Scientist: The target is a hemerythrin-like domain-containing protein from Bacteroidota: MNRTPIRRHPSLVALSKDHHFGLLLCWKIRTGFNRGISPGRMQNYVQYYFSEHLFDHFAWEERMVFTLLDEQDPLIKKALSQHRKLRKLYNQLESKPEKCEVSLGLIEELLENHIRFEERELFNHIQEVCSEAALDKLGNEINNEHISFKDEWNDVFWDKKK

The starting nanobody is: EVQLVESGGGLVQAGGSLRLSCAASGSISNIELSRWYRQAPGKQRELVASIFEGVNKRYVDSVKGRFTISRDNAENTLYLQMNSLKPEDTAVYYCWDYEDDEDLDVYWGQGTQVTVSS

Structure prediction before any mutation:
Amino acid sequence: MNRTPIRRHPSLVALSKDHHFGLLLCWKIRTGFNRGISPGRMQNYVQYYFSEHLFDHFAWEERMVFTLLDEQDPLIKKALSQHRKLRKLYNQLESKPEKCEVSLGLIEELLENHIRFEERELFNHIQEVCSEAALDKLGNEINNEHISFKDEWNDVFWDKKK
Amino acid sequence: EVQLVESGGGLVQAGGSLRLSCAASGSISNIELSRWYRQAPGKQRELVASIFEGVNKRYVDSVKGRFTISRDNAENTLYLQMNSLKPEDTAVYYCWDYEDDEDLDVYWGQGTQVTVSS
């Protein structure tokens, strides 16, 4: 029995809320570039966001969401490839500090495209092809384990000067 | 050494169209992200458009609906179709390519002048 599709299945809502903060990070980086904010200030926030939240979000997706589909599924391969590229770019912030501006710009654009891909293609596909039992199980796992991102960063370089 | 070479710039009347091209003079593989920038006299260089993975396009608000970025994979050439041109589009236009490698290699073109007369 198939119900009329909803935009986001309840089992995936927590991960979609995580994606909101990822899109905010992308906007913050773009805003920092537009305002001429030093790359080091933006890098510090990106490293905070990745190390405190994004890597855990990726690991959770890889363990619990991407395994709902065949590993050879083109959408899963694409999602994993984008996770690997974002991890590589993150490491290059430290290993290639003279190219910090390039890395920040690439992170911003890749992360936004990755989030859009997951929301518009991957999650929509999962909702359509996975059984309700599988989605309910996922929802229970998220309710038991998922911790919402709480941004406690003090250097709000994206905010207007007060 | 890889060089990006823009072409297709010139003088055009307001409302007209131009198509910019950008081709690499050497071997660049695994281009993940390409961009067009522009710099008007006395202003800072600004991003105009980008194309990610050959398909995902982004534009600055002032050109949305008028400009189209695209990439021809067979010719390894980046394009910017500029329609409904306005005098404020007058600038030197630069292409930009990122090669996905260990060194974060980025390549800039030398620029092509676009002048829109009223």

Where do they meet?

Colleague: On a mostly helical surface of the target, where L89, V102, L106 and L110 lie among lysines (K85, K88, K96, K99), glutamates (E108, E109, E112) and polar Q92 and N113. Nanobody numbering is sequential. All structures and binding effects here are computed, not measured.

Scientist: The first round changes the nanobody's S to I at position 50 and L to T at 104. What happens?

Colleague: The predicted effect is strongly negative, with no reliable pose. In CDR2, S50 hydrogen-bonds to target E109, which isoleucine's side chain cannot do. In CDR3, L104 rests against target Q92 and K99. Either loss could matter.

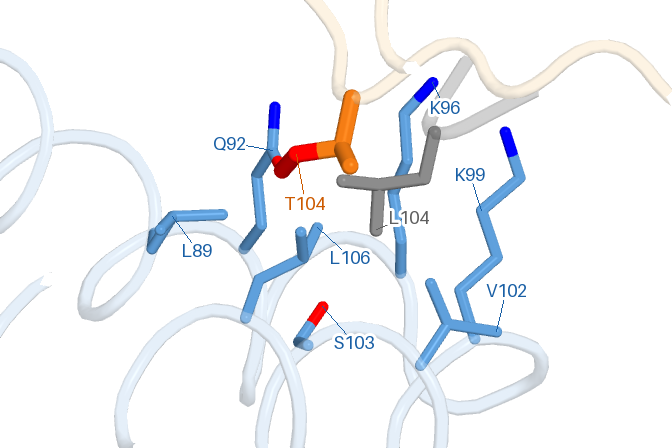
L to T at 104 near target Q92 and K99, with the old side chain gray, the new one orange and target residues blue. Only one of the repeated predictions is pictured each time, with dashes for its possible hydrogen bonds; the text follows the consensus of the predictions, so the two can differ.

Scientist: What about E to R at 32, S to H at 50 and Y to L at 98?

Colleague: That underperforms the starting design in silico. H50 still bonds to target E109, and L98 packs against V102 and L106. But in CDR1, R32 gives up the salt bridge to target K85, and R35 loses its bridge to E109, plausibly weakening the charge match.

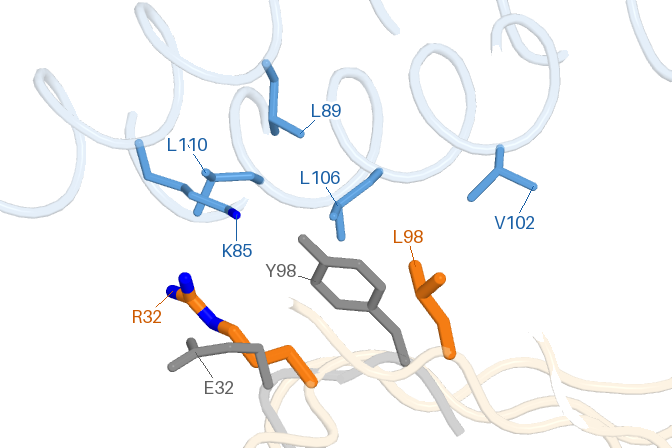
Y to L at 98 and E to R at 32, with target K85, V102 and L106.

Scientist: And F to M at 52 with D to N at 101?

Colleague: The pair is predicted to strengthen binding and becomes the best design so far. Flexible M52 keeps phenylalanine's contacts with target L110 and N113 and adds E109. Position 101, previously marginal, makes a backbone hydrogen bond with target K88, while nanobody E53 gains bonds to Q82 and N113. The credit cannot be divided.

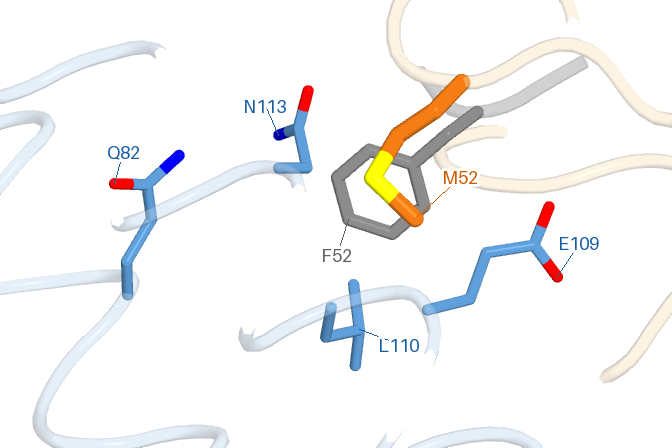
F to M at 52, with target E109, L110 and N113.

Scientist: On that design, how about M to L at 52, E to D at 102 and D to T at 105?

Colleague: It is superior by the score, so all three carry forward. L52 still covers target L110 and N113. The shorter D102 keeps its backbone bond to Q92 and adds a salt bridge to K88, while position 105 only grazes K99 either way. Nanobody R35 gains a bond to target G105's backbone. These gains may offset E53's lost polar contacts.

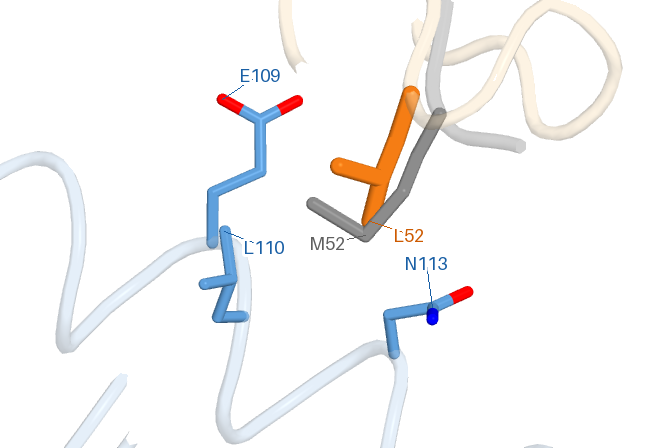
M to L at 52, with target E109, L110 and N113.

Scientist: Suppose we take R to K at 58 and D to K at 103?

Colleague: Those mutations are predicted to impair binding severely. K58 keeps the salt bridges to target E108, E109 and E112 but loses arginine's packing against E109. K103 keeps its backbone bond to K99. The contacts explain little, though adding positive charge near target lysines may be costly.

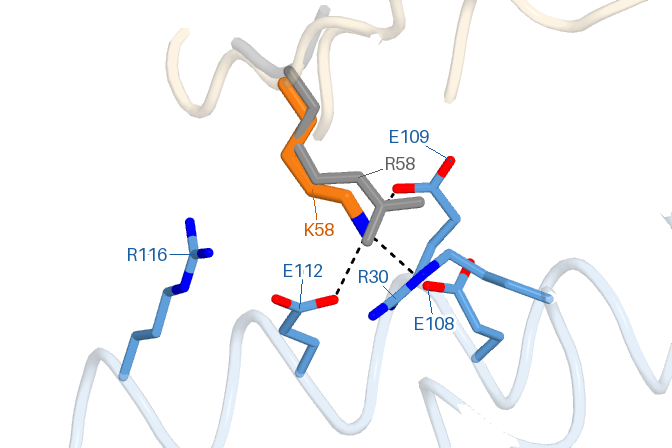
R to K at 58, with target R30, E108, E109 and E112.

Scientist: And R to K at 58 with R to L at 35?

Colleague: That is far inferior by the score, and no dependable complex emerges. Leucine cannot reproduce R35's salt bridge to target E109 or its bond to G105, though K58 may share the blame.

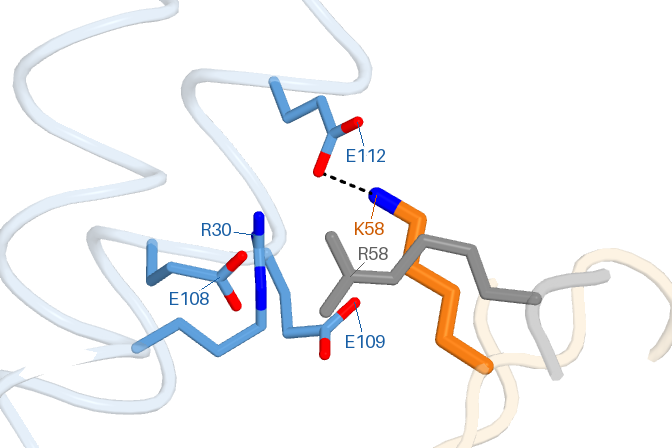
R to K at 58, beside target E108, E109 and E112.

Scientist: What of S to D at 29, L to S at 33 and L to G at 104?

Colleague: The predicted effect is negative. Position 29 makes no stable contact either way. Small, polar S33 gives up leucine's packing on target E109. G104 loses side-chain contacts with Q92, K96 and K99 but keeps the backbone bond to K99. Nanobody R58 and D102 also each lose a salt bridge, so the cause is unclear.

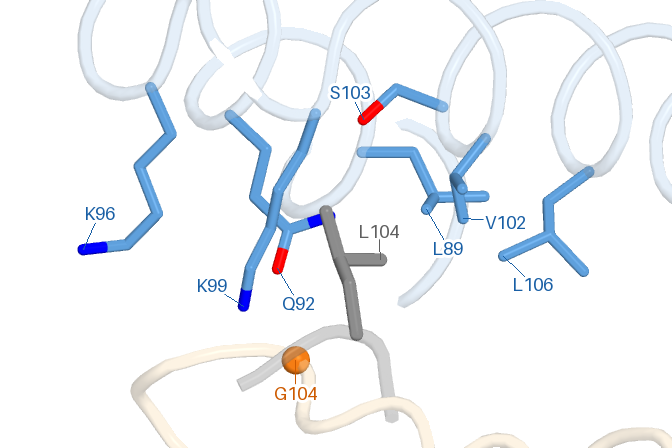
L to G at 104, with target Q92, K96 and K99.

Scientist: How do L to F at 33 and N to S at 101 fare?

Colleague: They underperform badly in silico. F33 reaches target L106 as well as E109, and position 101, marginal again in the best design so far, stays so. Yet nanobody R35 and D103 lose their bonds to G105 and K99. The ring may displace its neighbours.

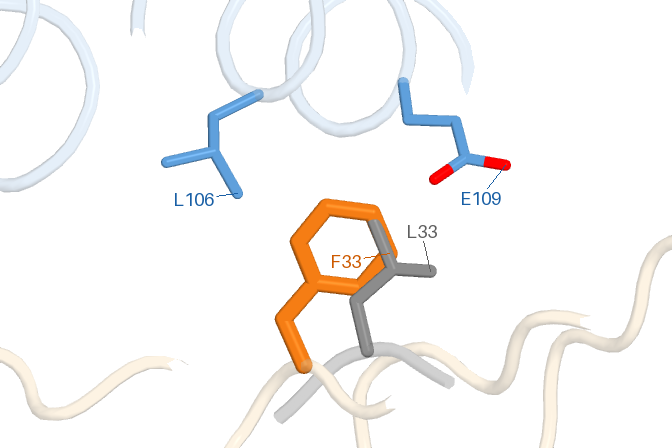
L to F at 33, with target L106 and E109.

Scientist: Next, S to F at 50, D to N at 100 and N to W at 101?

Colleague: Binding is predicted to weaken sharply, and the pose is uncertain. Phenylalanine cannot make S50's hydrogen bond to target E109, and neutral asparagine cannot make D100's salt bridge to K85. Tryptophan's role is unresolved.

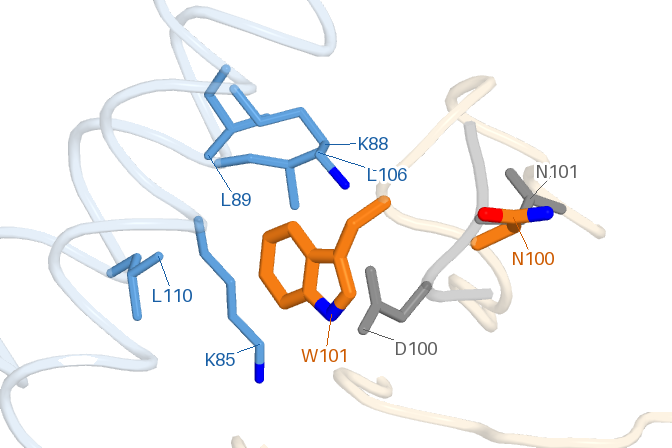
N to W at 101 and D to N at 100, with target K85, K88 and L89.

Scientist: What about S to I at 50, Y to W at 98 and L to F at 104?

Colleague: The predicted effect is strongly negative. W98 reaches target L110 as well as L106, and F104 shifts toward K88 and L89. But I50 merely packs against E109, and nanobody R58 loses its bridge to that glutamate. Extra hydrophobic contact apparently cannot replace those polar partners.

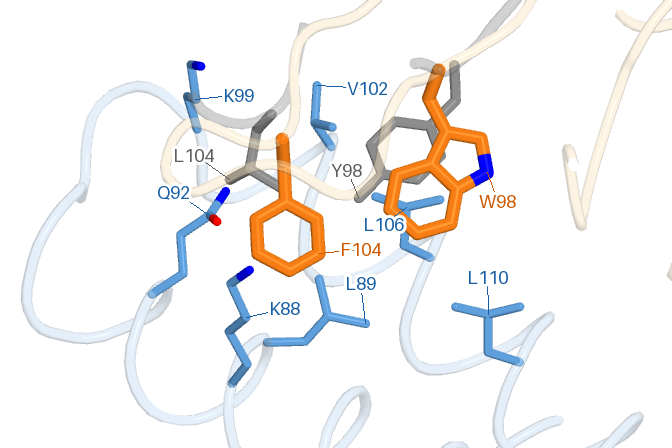
L to F at 104 and Y to W at 98, with target K88, L89, L106 and L110.

Scientist: And R to N at 35 with L to P at 104?

Colleague: The pair is much inferior by the score, without a trustworthy pose. Asparagine lacks R35's reach and charge for target E109. Proline constrains the loop and has no backbone NH, which might disturb the bond to K99.

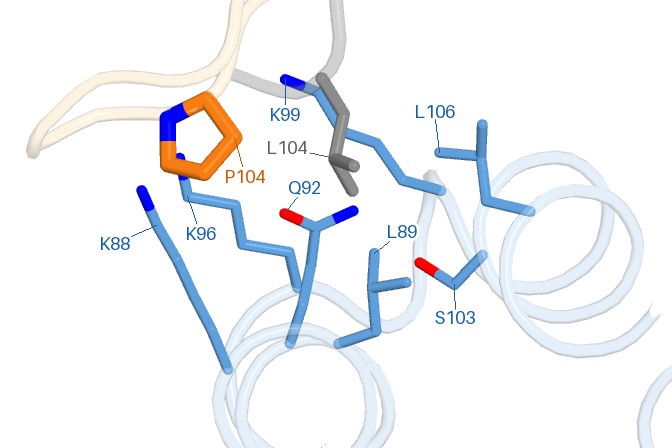
L to P at 104, with target Q92, K96 and K99.

Scientist: Consider S to Y at 50, N to R at 56 and L to E at 104.

Colleague: They are predicted to impair binding greatly, leaving the placement unresolved. Larger residues replace S50 and N56, which hydrogen-bond to target E109 and N113, so crowding is plausible. Any attraction between E104 and the target's lysines is evidently insufficient.

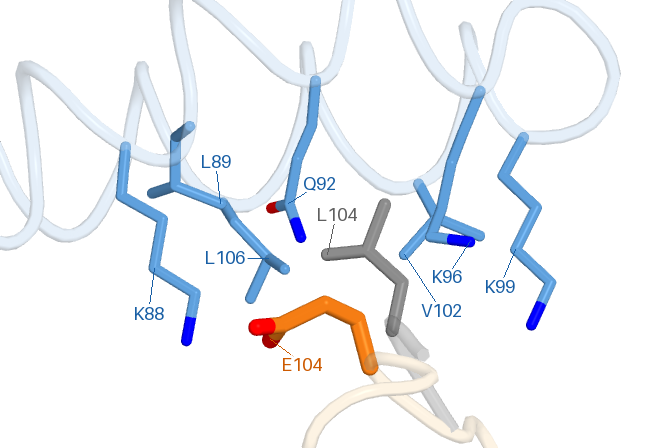
L to E at 104, laid onto the earlier design's pose, with target Q92, K96 and K99.

Scientist: What about N to G at 56 and L to A at 104?

Colleague: That underperforms by a wide margin in silico. G56 loses the hydrogen bond to target N113. A104 still touches Q92 and bonds to K99, but nanobody D102 lets go of K88 and Q92, and R58 loses its E109 bridge. These scattered polar losses may add up.

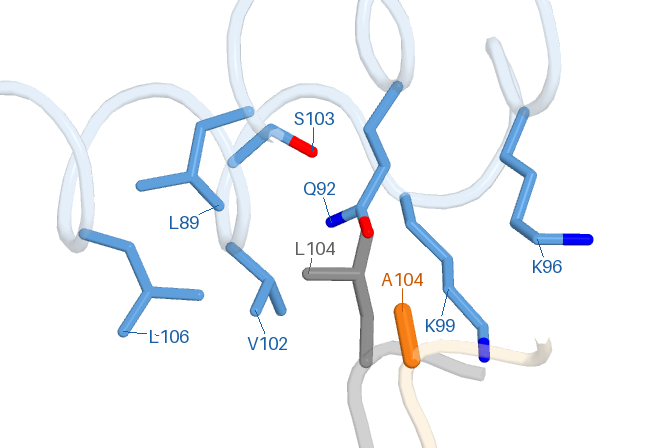
L to A at 104, beside target Q92, K96 and K99.

Scientist: And R to H at 35, Y to L at 98 and D to G at 100?

Colleague: Binding is predicted to weaken greatly, and the pose moves. H35 offers target E109 a hydrogen bond in place of a salt bridge, L98 only brushes L106, and G100 forfeits the bridge to K85. Several anchors seem to loosen together.

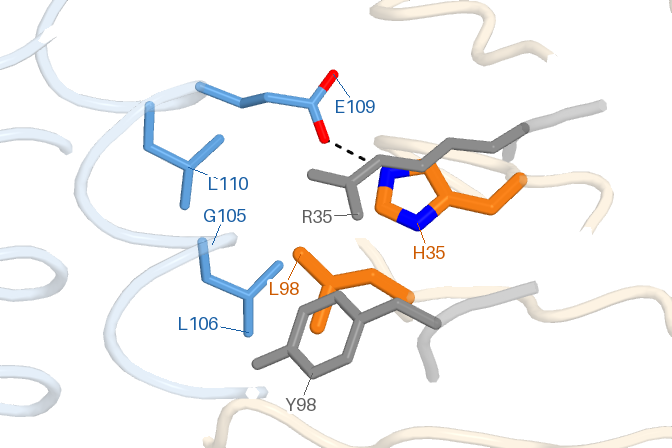
R to H at 35 and Y to L at 98, with target L106, E109 and L110.

Scientist: How about L to H at 33 and R to Y at 35?

Colleague: The predicted effect is heavily negative, with no credible pose. Both original residues contact target E109, and neither ring is likely to supply arginine's positive charge.

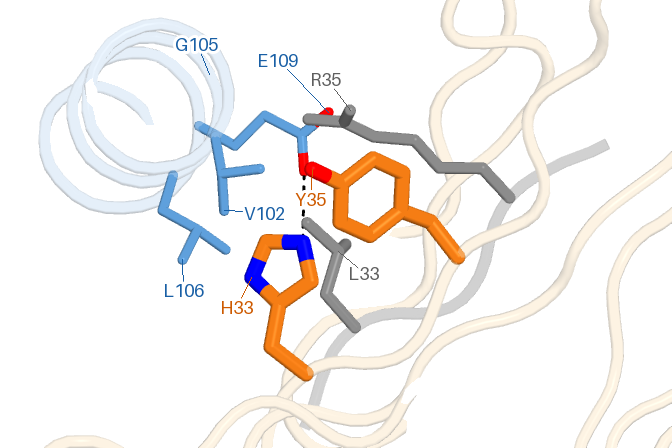
R to Y at 35 and L to H at 33, with target G105, L106 and E109.

Scientist: Then L to Y at 33, R to L at 58 and T to W at 105?

Colleague: That is far inferior by the score, and its placement is unreliable. Leucine cannot make R58's salt bridges to the target's glutamates. That is a likely cost, although the two added rings could also interfere.

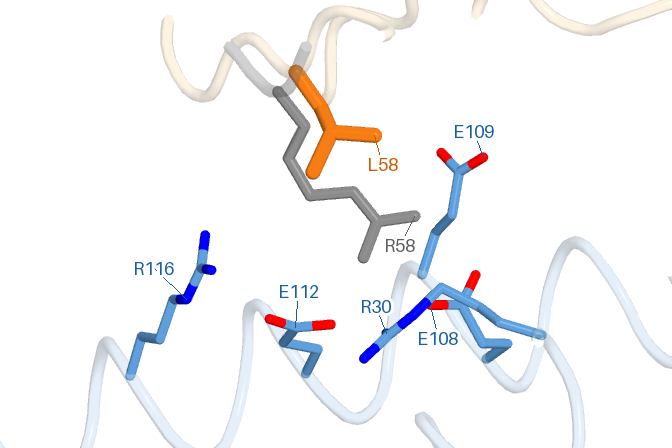
R to L at 58, with target R30, E108, E109 and E112.

Scientist: What about S to T at 50 and D to N at 103?

Colleague: These are predicted to impair binding markedly. Despite its hydroxyl, T50 loses the hydrogen bond to target E109, and nanobody R35 and R58 each lose a contact, suggesting little room for an extra methyl. N103 keeps the backbone bond to K99, though removing a negative charge there may also hurt.

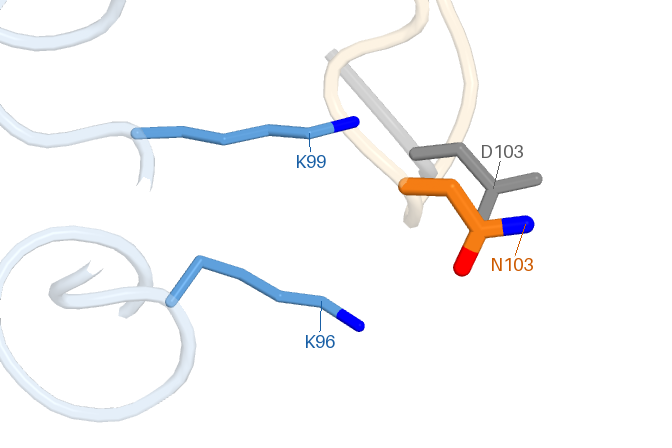
D to N at 103, with target K96 and K99.

Scientist: And E to L at 32 with L to G at 104?

Colleague: This outperforms the best design so far in silico, and both mutations are kept. L32 trades the salt bridge to target K85 for hydrophobic packing on L106. G104 retains the backbone bond to K99, and nanobody Y98 now reaches L89, although D102 loses its contacts. G104 also appears in an inferior design, so the benefit may come from L32 or from the combination.

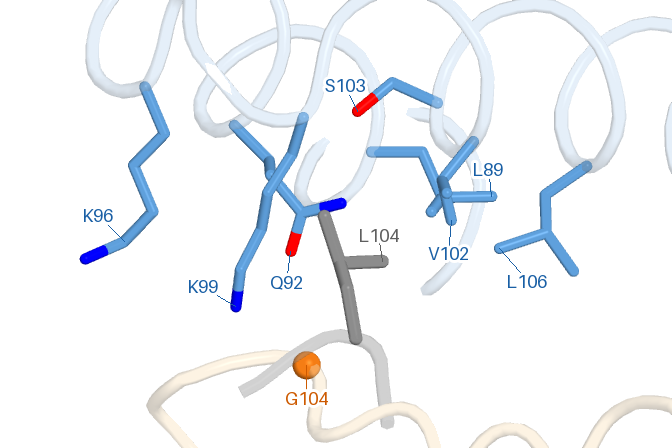
L to G at 104, among target L89, Q92, K96 and K99.

Scientist: Which design is best overall?

Colleague: That one, which is far superior to the start by the score and has a confidently predicted interface. It carries L32, L52, N101, D102, G104 and T105: EVQLVESGGGLVQAGGSLRLSCAASGSISNILLSRWYRQAPGKQRELVASILEGVNKRYVDSVKGRFTISRDNAENTLYLQMNSLKPEDTAVYYCWDYEDNDDGTVYWGQGTQVTVSS

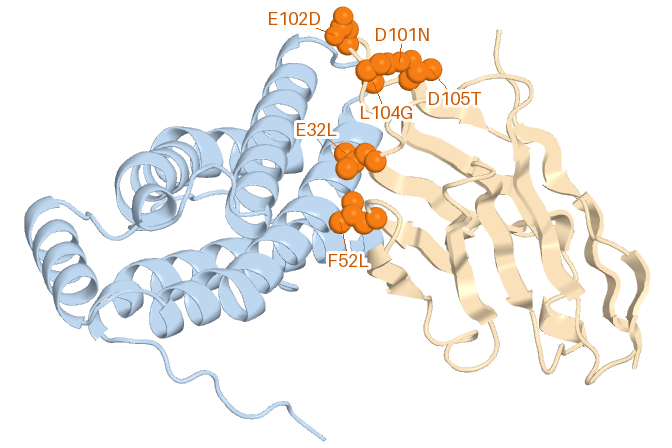
The final complex, with the target pale blue, the nanobody pale orange and side chains that differ from the start as orange spheres.

Scientist: So what does this target want?

Colleague: The predictions favor a polar core around target E109: nanobody R35 for a salt bridge, small S50 for a hydrogen bond, and R58 to span E108, E109 and E112. Every design altering one of these does worse, though always alongside other mutations.

Around that core, they favor leucines at nanobody positions 32, 33 and 52 against target L106 and L110, with Y98 and V106 covering V102. At the rim, nanobody N56 bonds to N113, while acidic E53 and D100 meet K85 and K88. Positions 103 and 104 hold target K99 through backbone bonds, so 104 can do without a side chain.

The predictions argue against enlarging position 50, replacing either arginine, putting rings at 33, or removing the negative charge at 100 or 103.